The target is a DUF493 family protein from Apibacter muscae: MSNNEINSKDINNKNSEEFYDKLKIQLDESNTLPGKYMFKFIVPTESSKIAKIQKIFEFASPTFSMRDSKNNKYTSISVNIYAVDSTSIINYYKEVSLIEGVMML

The starting binder is a nanobody (VHH): DVQLVESGGGLVQPGGSLRLSCAASESISTVLAMAWYRQGPGEQRELVAVIDGLGKTKYADSVKGRFTISRDNAKNMVYLLMSNLRPEDTAVYYCNRYRKGPWGQGTQVTVSS

Predicted structure:
């Protein structure tokens, strides 16, 4: 049986759920919520992907800060919101993660 | 803050390979993004590779296809596998949380014929 790398998405899904579970515990233990939270993302510089991030946060009263990379391939986006609990933060991460090419910082 | 110690550098001929390691003093399982940077003689520090908490990766154009970043959260390790090394890859390599300081001592990679 050669290298069994056929379905890396299934492996990533298991790792991602474990990651979110641990992050939620850390957020709950920090006692910083409710309160300000900053998300940082990198996305390919495409108006559709940037618009998707803006829409995901549109009802969270977000403050956005954006900067394009030197070669205009990627956009760095910071999103500041008032987060009511850790579950809301995790859900925002999960929604943004569906954007193709997004990287969470 | 997490302390990060780089190792695995050395002298290698062009075309060779090295694996750099970054050992963390505490858990990185919830650290969202880890990165490798490098700084050549007289040059500014530049980003080489980034890996986020979900395993997604991004590379500088100059190393794409030759370098692979990975992380092992259970061992608190970040790796940079460097293949087909070129003289222009000569630099001190640093591991850090993406866009955060302070910097460690790094590990020297020298590619010379």

Numbering is sequential along each chain. The structures are computed, as is every verdict on whether a change helps, harms or preserves binding; none is measured.

The site spans the target's helical residues, including Phe19, Tyr20 and Tyr93, strand residues such as Lys40, Ile42 and Tyr74, and the hydrophobic tail from Val102 to Leu105. The nanobody's CDR1 meets the helices and Leu105, CDR2 follows the tail and reaches Phe19, and CDR3 meets Ile42 and Leu105. The starting design is the first running best.

## Candidate 1

What happens with alanine in place of Leu54 (CDR2) and serine in place of Tyr98 (CDR3)?

Prediction: Binding is reduced. Leu54 rests against the target's Ser16, Phe19, Tyr20 and Met104, and Tyr98 against its Ile42 and Leu105. Both replacements remove hydrophobic surface, and no reliable pose emerges to show which matters.

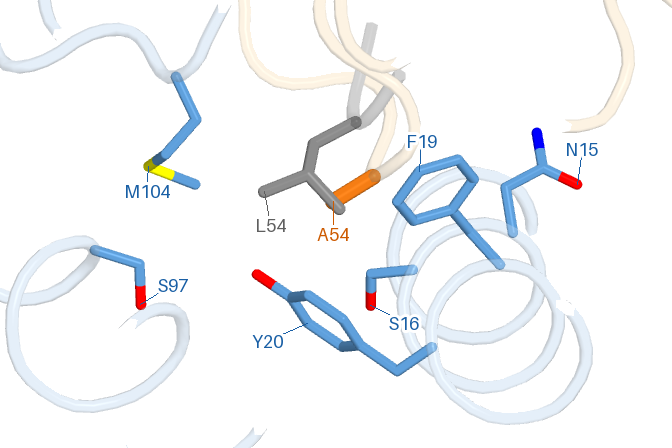
Alanine in place of Leu54 near target Phe19, Tyr20 and Met104, with the old side chain gray, the new one orange and target residues blue. In every panel, a dashed line is a polar contact in that particular model; the text counts only contacts that most of the models share.

## Candidate 2

How does the binder fare with phenylalanine in place of Leu32 (CDR1) and aspartate in place of Leu54?

Prediction: It ranks lower. Leu32 lies against target Phe19, Tyr93 and Leu105, where a ring may crowd, while aspartate brings charge to a largely nonpolar patch. The variant's placement is too uncertain to confirm either idea.

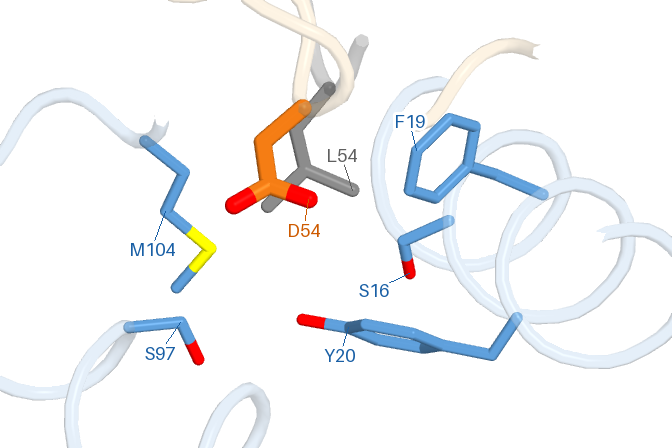
Aspartate in place of Leu54, laid onto the earlier design's pose, with target Phe19, Tyr20 and Met104.

## Candidate 3

What about proline in place of Val50 and asparagine in place of Gly53, both in CDR2?

Prediction: The pair weakens binding. Val50 contacts target Met103, and Gly53 just grazes target Phe19. Proline lacks a backbone NH and might disturb the binder's local structure, but there is no dependable complex to inspect.

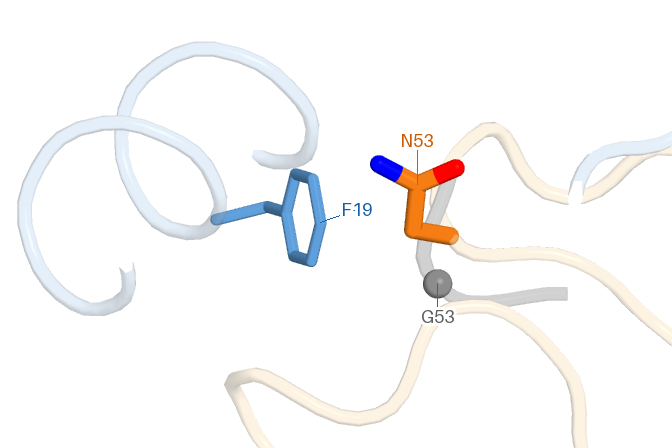
Asparagine in place of Gly53, with target Phe19.

## Candidate 4

What follows from phenylalanine in place of both Leu54 and Tyr98?

Prediction: Binding suffers a loss, and the binder finds no clear position. Both sites stay hydrophobic, so that property alone seems insufficient. The shape of Leu54 beside target Phe19 could matter, as could the hydroxyl of Tyr98.

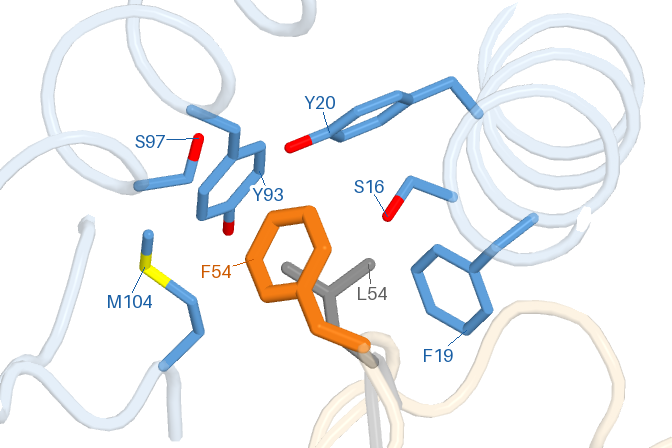
Phenylalanine in place of Leu54, with target Phe19, Tyr20, Tyr93 and Met104.

## Candidate 5

What is the effect of glycine in place of Leu54 and leucine in place of Lys56 (CDR2)?

Prediction: The combination is damaging. Lys56 hydrogen-bonds to the target's backbone at Ser97 and Val102, which a leucine side chain cannot do, and glycine has nothing to lay against Phe19. Either could explain why the docking becomes unreliable.

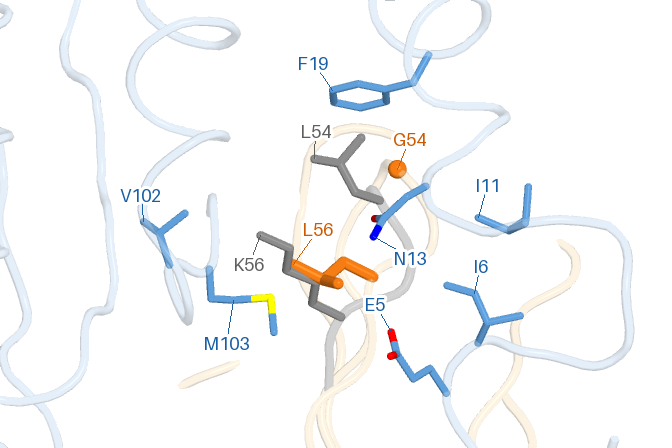
Glycine in place of Leu54 and leucine in place of Lys56, with target residues including Ile11, Phe19, Val102 and Met103.

## Candidate 6

How does proline in place of Val50 combine with phenylalanine in place of Leu54?

Prediction: This candidate ranks below the running best and lacks a trustworthy pose. The original residues contact neighbours on the target's tail, Met103 and Met104 respectively. Each change has now featured in two losses, though never alone.

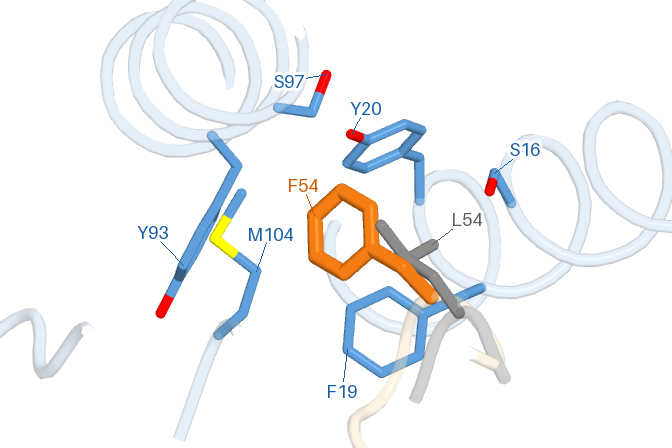
Phenylalanine in place of Leu54, with target Ser16, Phe19, Tyr20 and Met104.

## Candidate 7

What comes of asparagine in place of Ser29 and valine in place of Ala33, both in CDR1?

Prediction: Binding is weakened. Ser29 only brushes target Phe19 and Lys22, whereas Ala33 sits against target Leu105. A branched valine may not fit there, but with the pose unresolved this is conjecture.

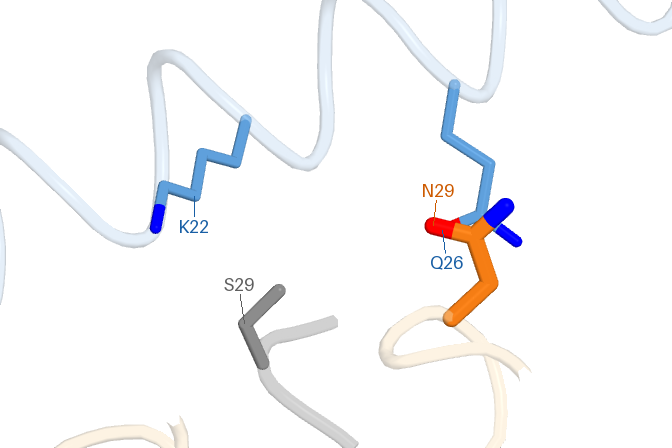
Asparagine in place of Ser29, laid onto the earlier design's pose, with target Lys22 and Gln26.

## Candidate 8

What if the binder has phenylalanine in place of Leu32 and tyrosine in place of Leu54?

Prediction: It ranks lower, with no convincing binding mode. Both leucines touch target Phe19, and two rigid rings may be harder to accommodate around it. The starting design remains the running best.

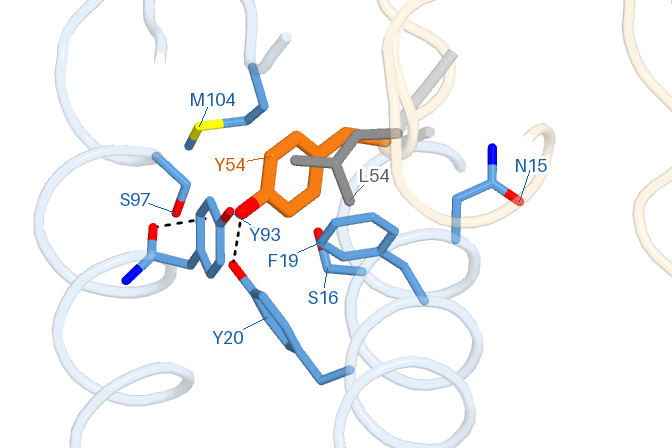
Tyrosine in place of Leu54, with target Phe19, Tyr20, Tyr93 and Met104.

## Candidate 9

What about arginine in place of Gly53 and proline in place of Leu54?

Prediction: The pair is tolerated, ranking about level with the running best. Arg53 lies along target Phe19, Met104 and Leu105, hydrogen-bonding to Tyr93 and the backbone of the last two. Pro54 keeps leucine's partners except Tyr20.

The pose shifts, however, and the binder's Leu32 loses target Phe19 and Leu105. New contacts seem to offset lost ones, and neither change is carried forward.

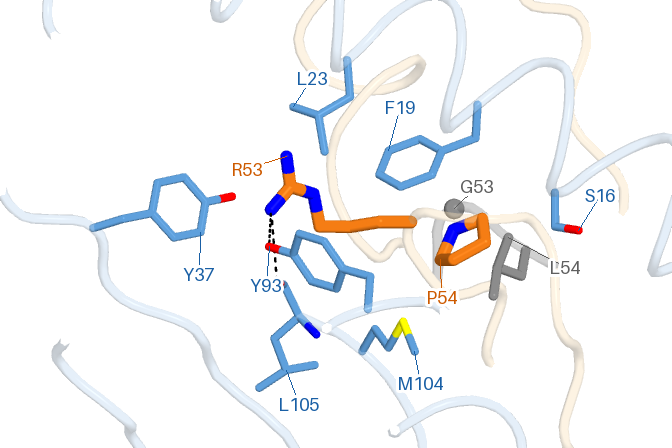
Arginine in place of Gly53 and proline in place of Leu54, with target Phe19, Tyr93, Met104 and Leu105.

## Candidate 10

What happens with isoleucine in place of Lys58 (CDR2) and serine in place of Tyr98?

Prediction: The gain is large, and this becomes the running best. Ile58 keeps lysine's contacts with target Tyr74 and Met103 and adds Ile42, a nonpolar cluster that plausibly suits an uncharged, branched side chain. Ser98 gives up target Ile42 but retains Leu105.

Next door, the binder's Arg99 now hydrogen-bonds to the target's backbone at Met38 and Leu105 and lies against Lys40. The smaller serine may make room for it, although candidate 1 shows that Ser98 does not guarantee a gain.

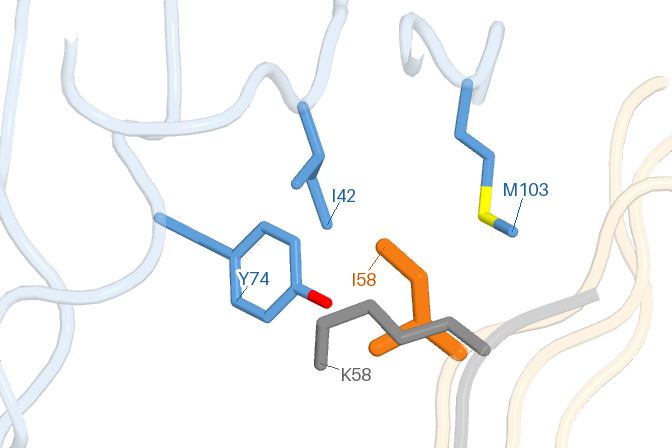
Isoleucine in place of Lys58, with target Ile42, Tyr74 and Met103.

## Candidate 11

On this background, what follows from arginine in place of Lys56 and glutamine in place of Arg99 (CDR3)?

Prediction: Binding is sharply reduced, and the pose becomes uncertain. In the running best, Lys56 only skims target Ser97, Val102 and Met103, so Arg99 has more to lose. Shorter, neutral glutamine may be unable to reproduce its bonds to the target's backbone.

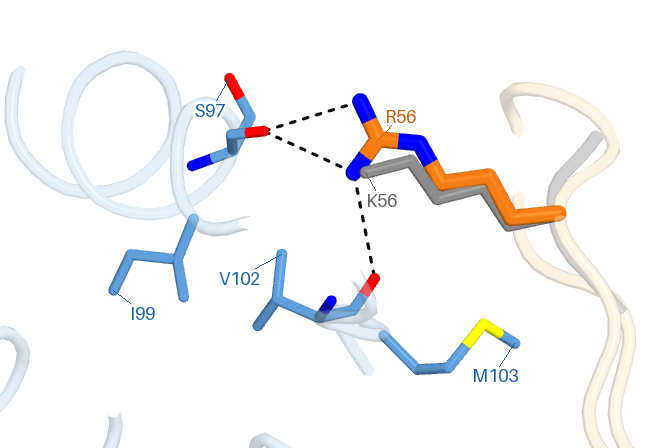
Arginine in place of Lys56, with target Ser97, Val102 and Met103.

## Candidate 12

And arginine in place of Lys56 with aspartate in place of Arg99?

Prediction: This ranks far lower, with no credible docked structure. Aspartate cannot donate side-chain hydrogen bonds to the target's Met38 and Leu105 backbone, and any attraction to target Lys40 apparently fails to compensate. Since Arg56 is present again, blame remains unassigned.

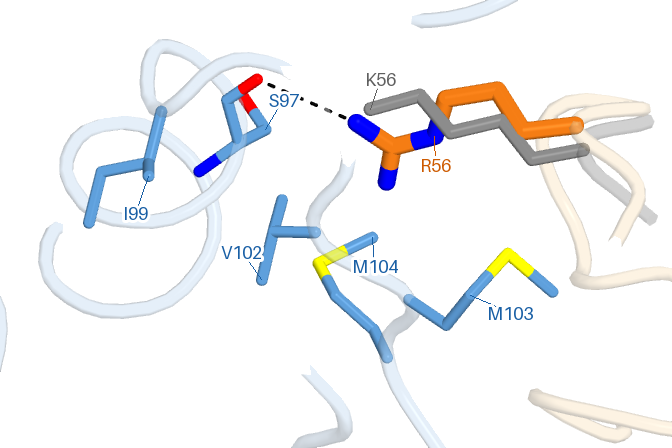
Arginine in place of Lys56, with target Ser97, Val102, Met103 and Met104.

## Candidate 13

How does the binder fare with tryptophan in place of Leu32 and leucine in place of Ile58?

Prediction: The loss is large. Trp32 meets target Leu23 and Gln26 instead of Phe19, Tyr93 and Leu105, suggesting that it is too bulky for leucine's niche. Leu58 keeps target Tyr74 and Met103 but misses Ile42, and the binder's Arg99 loses contact with target Lys40.

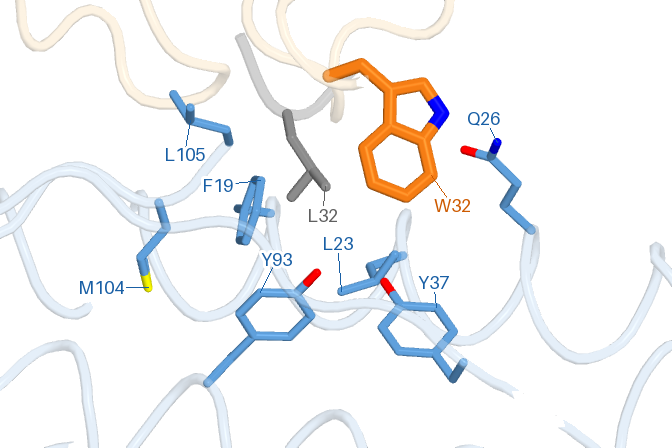
Tryptophan in place of Leu32, with target Phe19, Leu23, Gln26, Tyr93 and Leu105.

## Candidate 14

What is the effect of glycine in place of Thr30 (CDR1) and arginine in place of Lys56?

Prediction: Binding is improved, and both changes enter the running best. Arg56 rests on target Val102 and hydrogen-bonds to the backbone there and at Ser97, perhaps helped by its longer reach and multiple donors.

Gly30 gives up threonine's hydrogen bond to target Gln26 and firm contact with Lys22 and Leu23, while the binder's Ser29 settles against Lys22. Credit cannot be divided, but position 99 now looks the likelier cause of the losses in candidates 11 and 12.

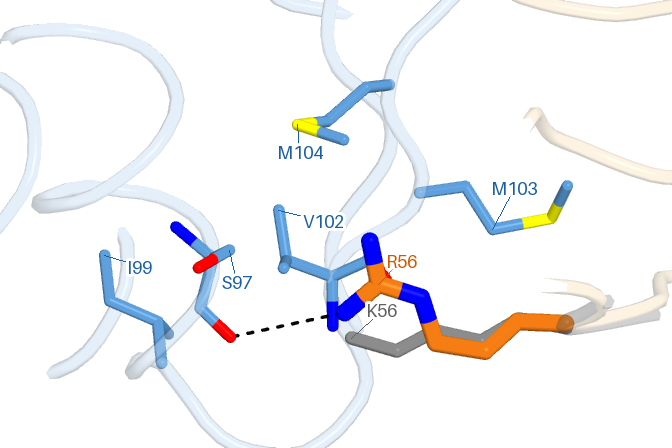
Arginine in place of Lys56, with target Ser97, Ile99, Val102 and Met103.

## Candidate 15

What comes of asparagine in place of Asp52 and leucine in place of Gly55, both in CDR2?

Prediction: The candidate ranks lower. Asn52 preserves aspartate's contact with target Met103 and hydrogen bond to the Met104 backbone, and position 55 makes no lasting target contact either way.

Elsewhere, the binder's Leu32 gains target Phe19 and Leu23, but Arg56, Ile58 and Ser98 lose their packing against target Val102, Tyr74 and Leu105 respectively. The effect may be indirect, through loop shape or the lost charge.

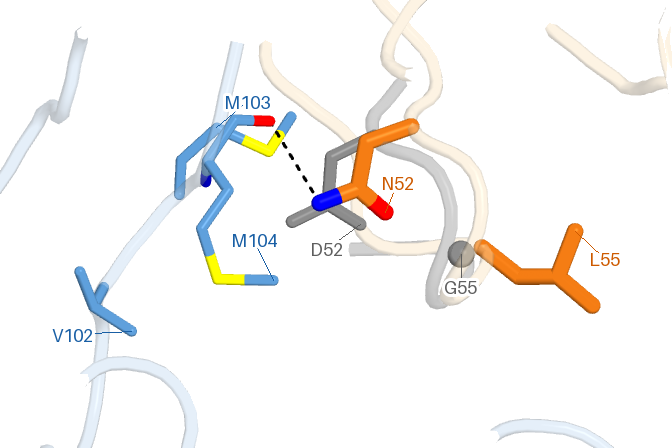
Asparagine in place of Asp52 and leucine in place of Gly55, with target Val102, Met103 and Met104.

## Candidate 16

What about asparagine in place of Asp52 with tyrosine in place of Ser98?

Prediction: Binding is greatly weakened. Both positions keep their target partners, but the binder's Arg99 loses its backbone bonds to target Met38 and Leu105 and sits near the like charge of Lys40. This fits the idea that a bulky residue 98 displaces Arg99. The binder's Ile58 also loses target Tyr74, as in the other Asn52 candidate.

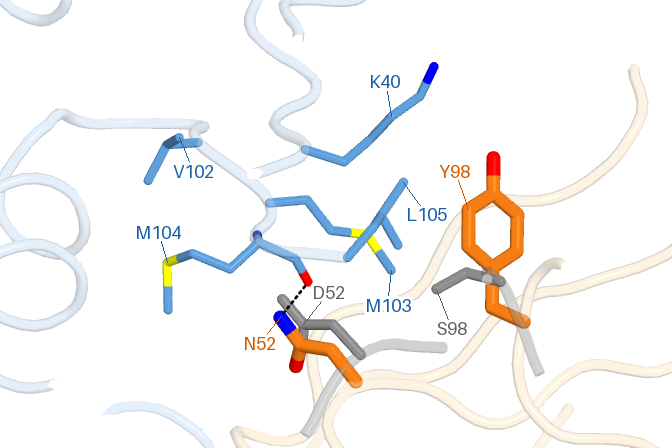
Asparagine in place of Asp52 and tyrosine in place of Ser98, with target Lys40, Met103, Met104 and Leu105.

## Candidate 17

What happens with serine in place of Asp52 and methionine in place of Leu54?

Prediction: The pair is severely damaging, leaving no well-defined pose. Serine may fall short of the target's Met104 backbone, and flexible methionine may fit less snugly against target Ser16, Phe19 and Met104. Their effects cannot be separated.

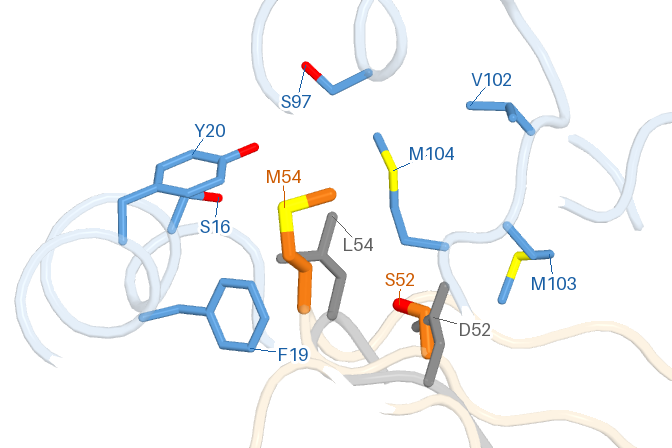
Serine in place of Asp52 and methionine in place of Leu54, with target Phe19, Met103 and Met104.

## The final design and the target's preferences

The overall best is candidate 14, carrying Gly30, Arg56, Ile58 and Ser98: DVQLVESGGGLVQPGGSLRLSCAASESISGVLAMAWYRQGPGEQRELVAVIDGLGRTIYADSVKGRFTISRDNAKNMVYLLMSNLRPEDTAVYYCNRSRKGPWGQGTQVTVSS

It ranks far above the starting design, and its predicted interface is moderately confident.

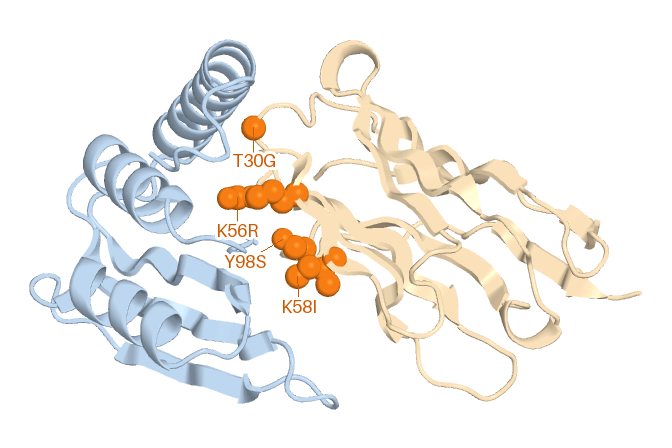
The whole final complex, with the target pale blue, the binder pale orange and side chains that differ from the start as orange spheres.

The predictions favor a binder that covers the target's hydrophobic tail while hydrogen-bonding to exposed backbone. On the binder, that means compact nonpolar side chains: Leu32 against target Tyr93 and Leu105, Ala33 against Leu105, Val50 against Met103, Leu54 against Phe19 and Met104, and Ile58 among Ile42, Tyr74 and Met103. Asp52 engages the target's backbone at Met104, Arg56 at Ser97 and Val102, and Arg99 at Met38 and Leu105, apparently helped by a small residue at 98.

They disfavor aromatic rings at binder positions 32 and 54, proline at 50, tyrosine restored at 98, and replacement of Asp52 or Arg99. Leu54 is replaced without a predicted loss only by proline alongside Arg53. Because all changes come in pairs, these preferences are inferences about each position.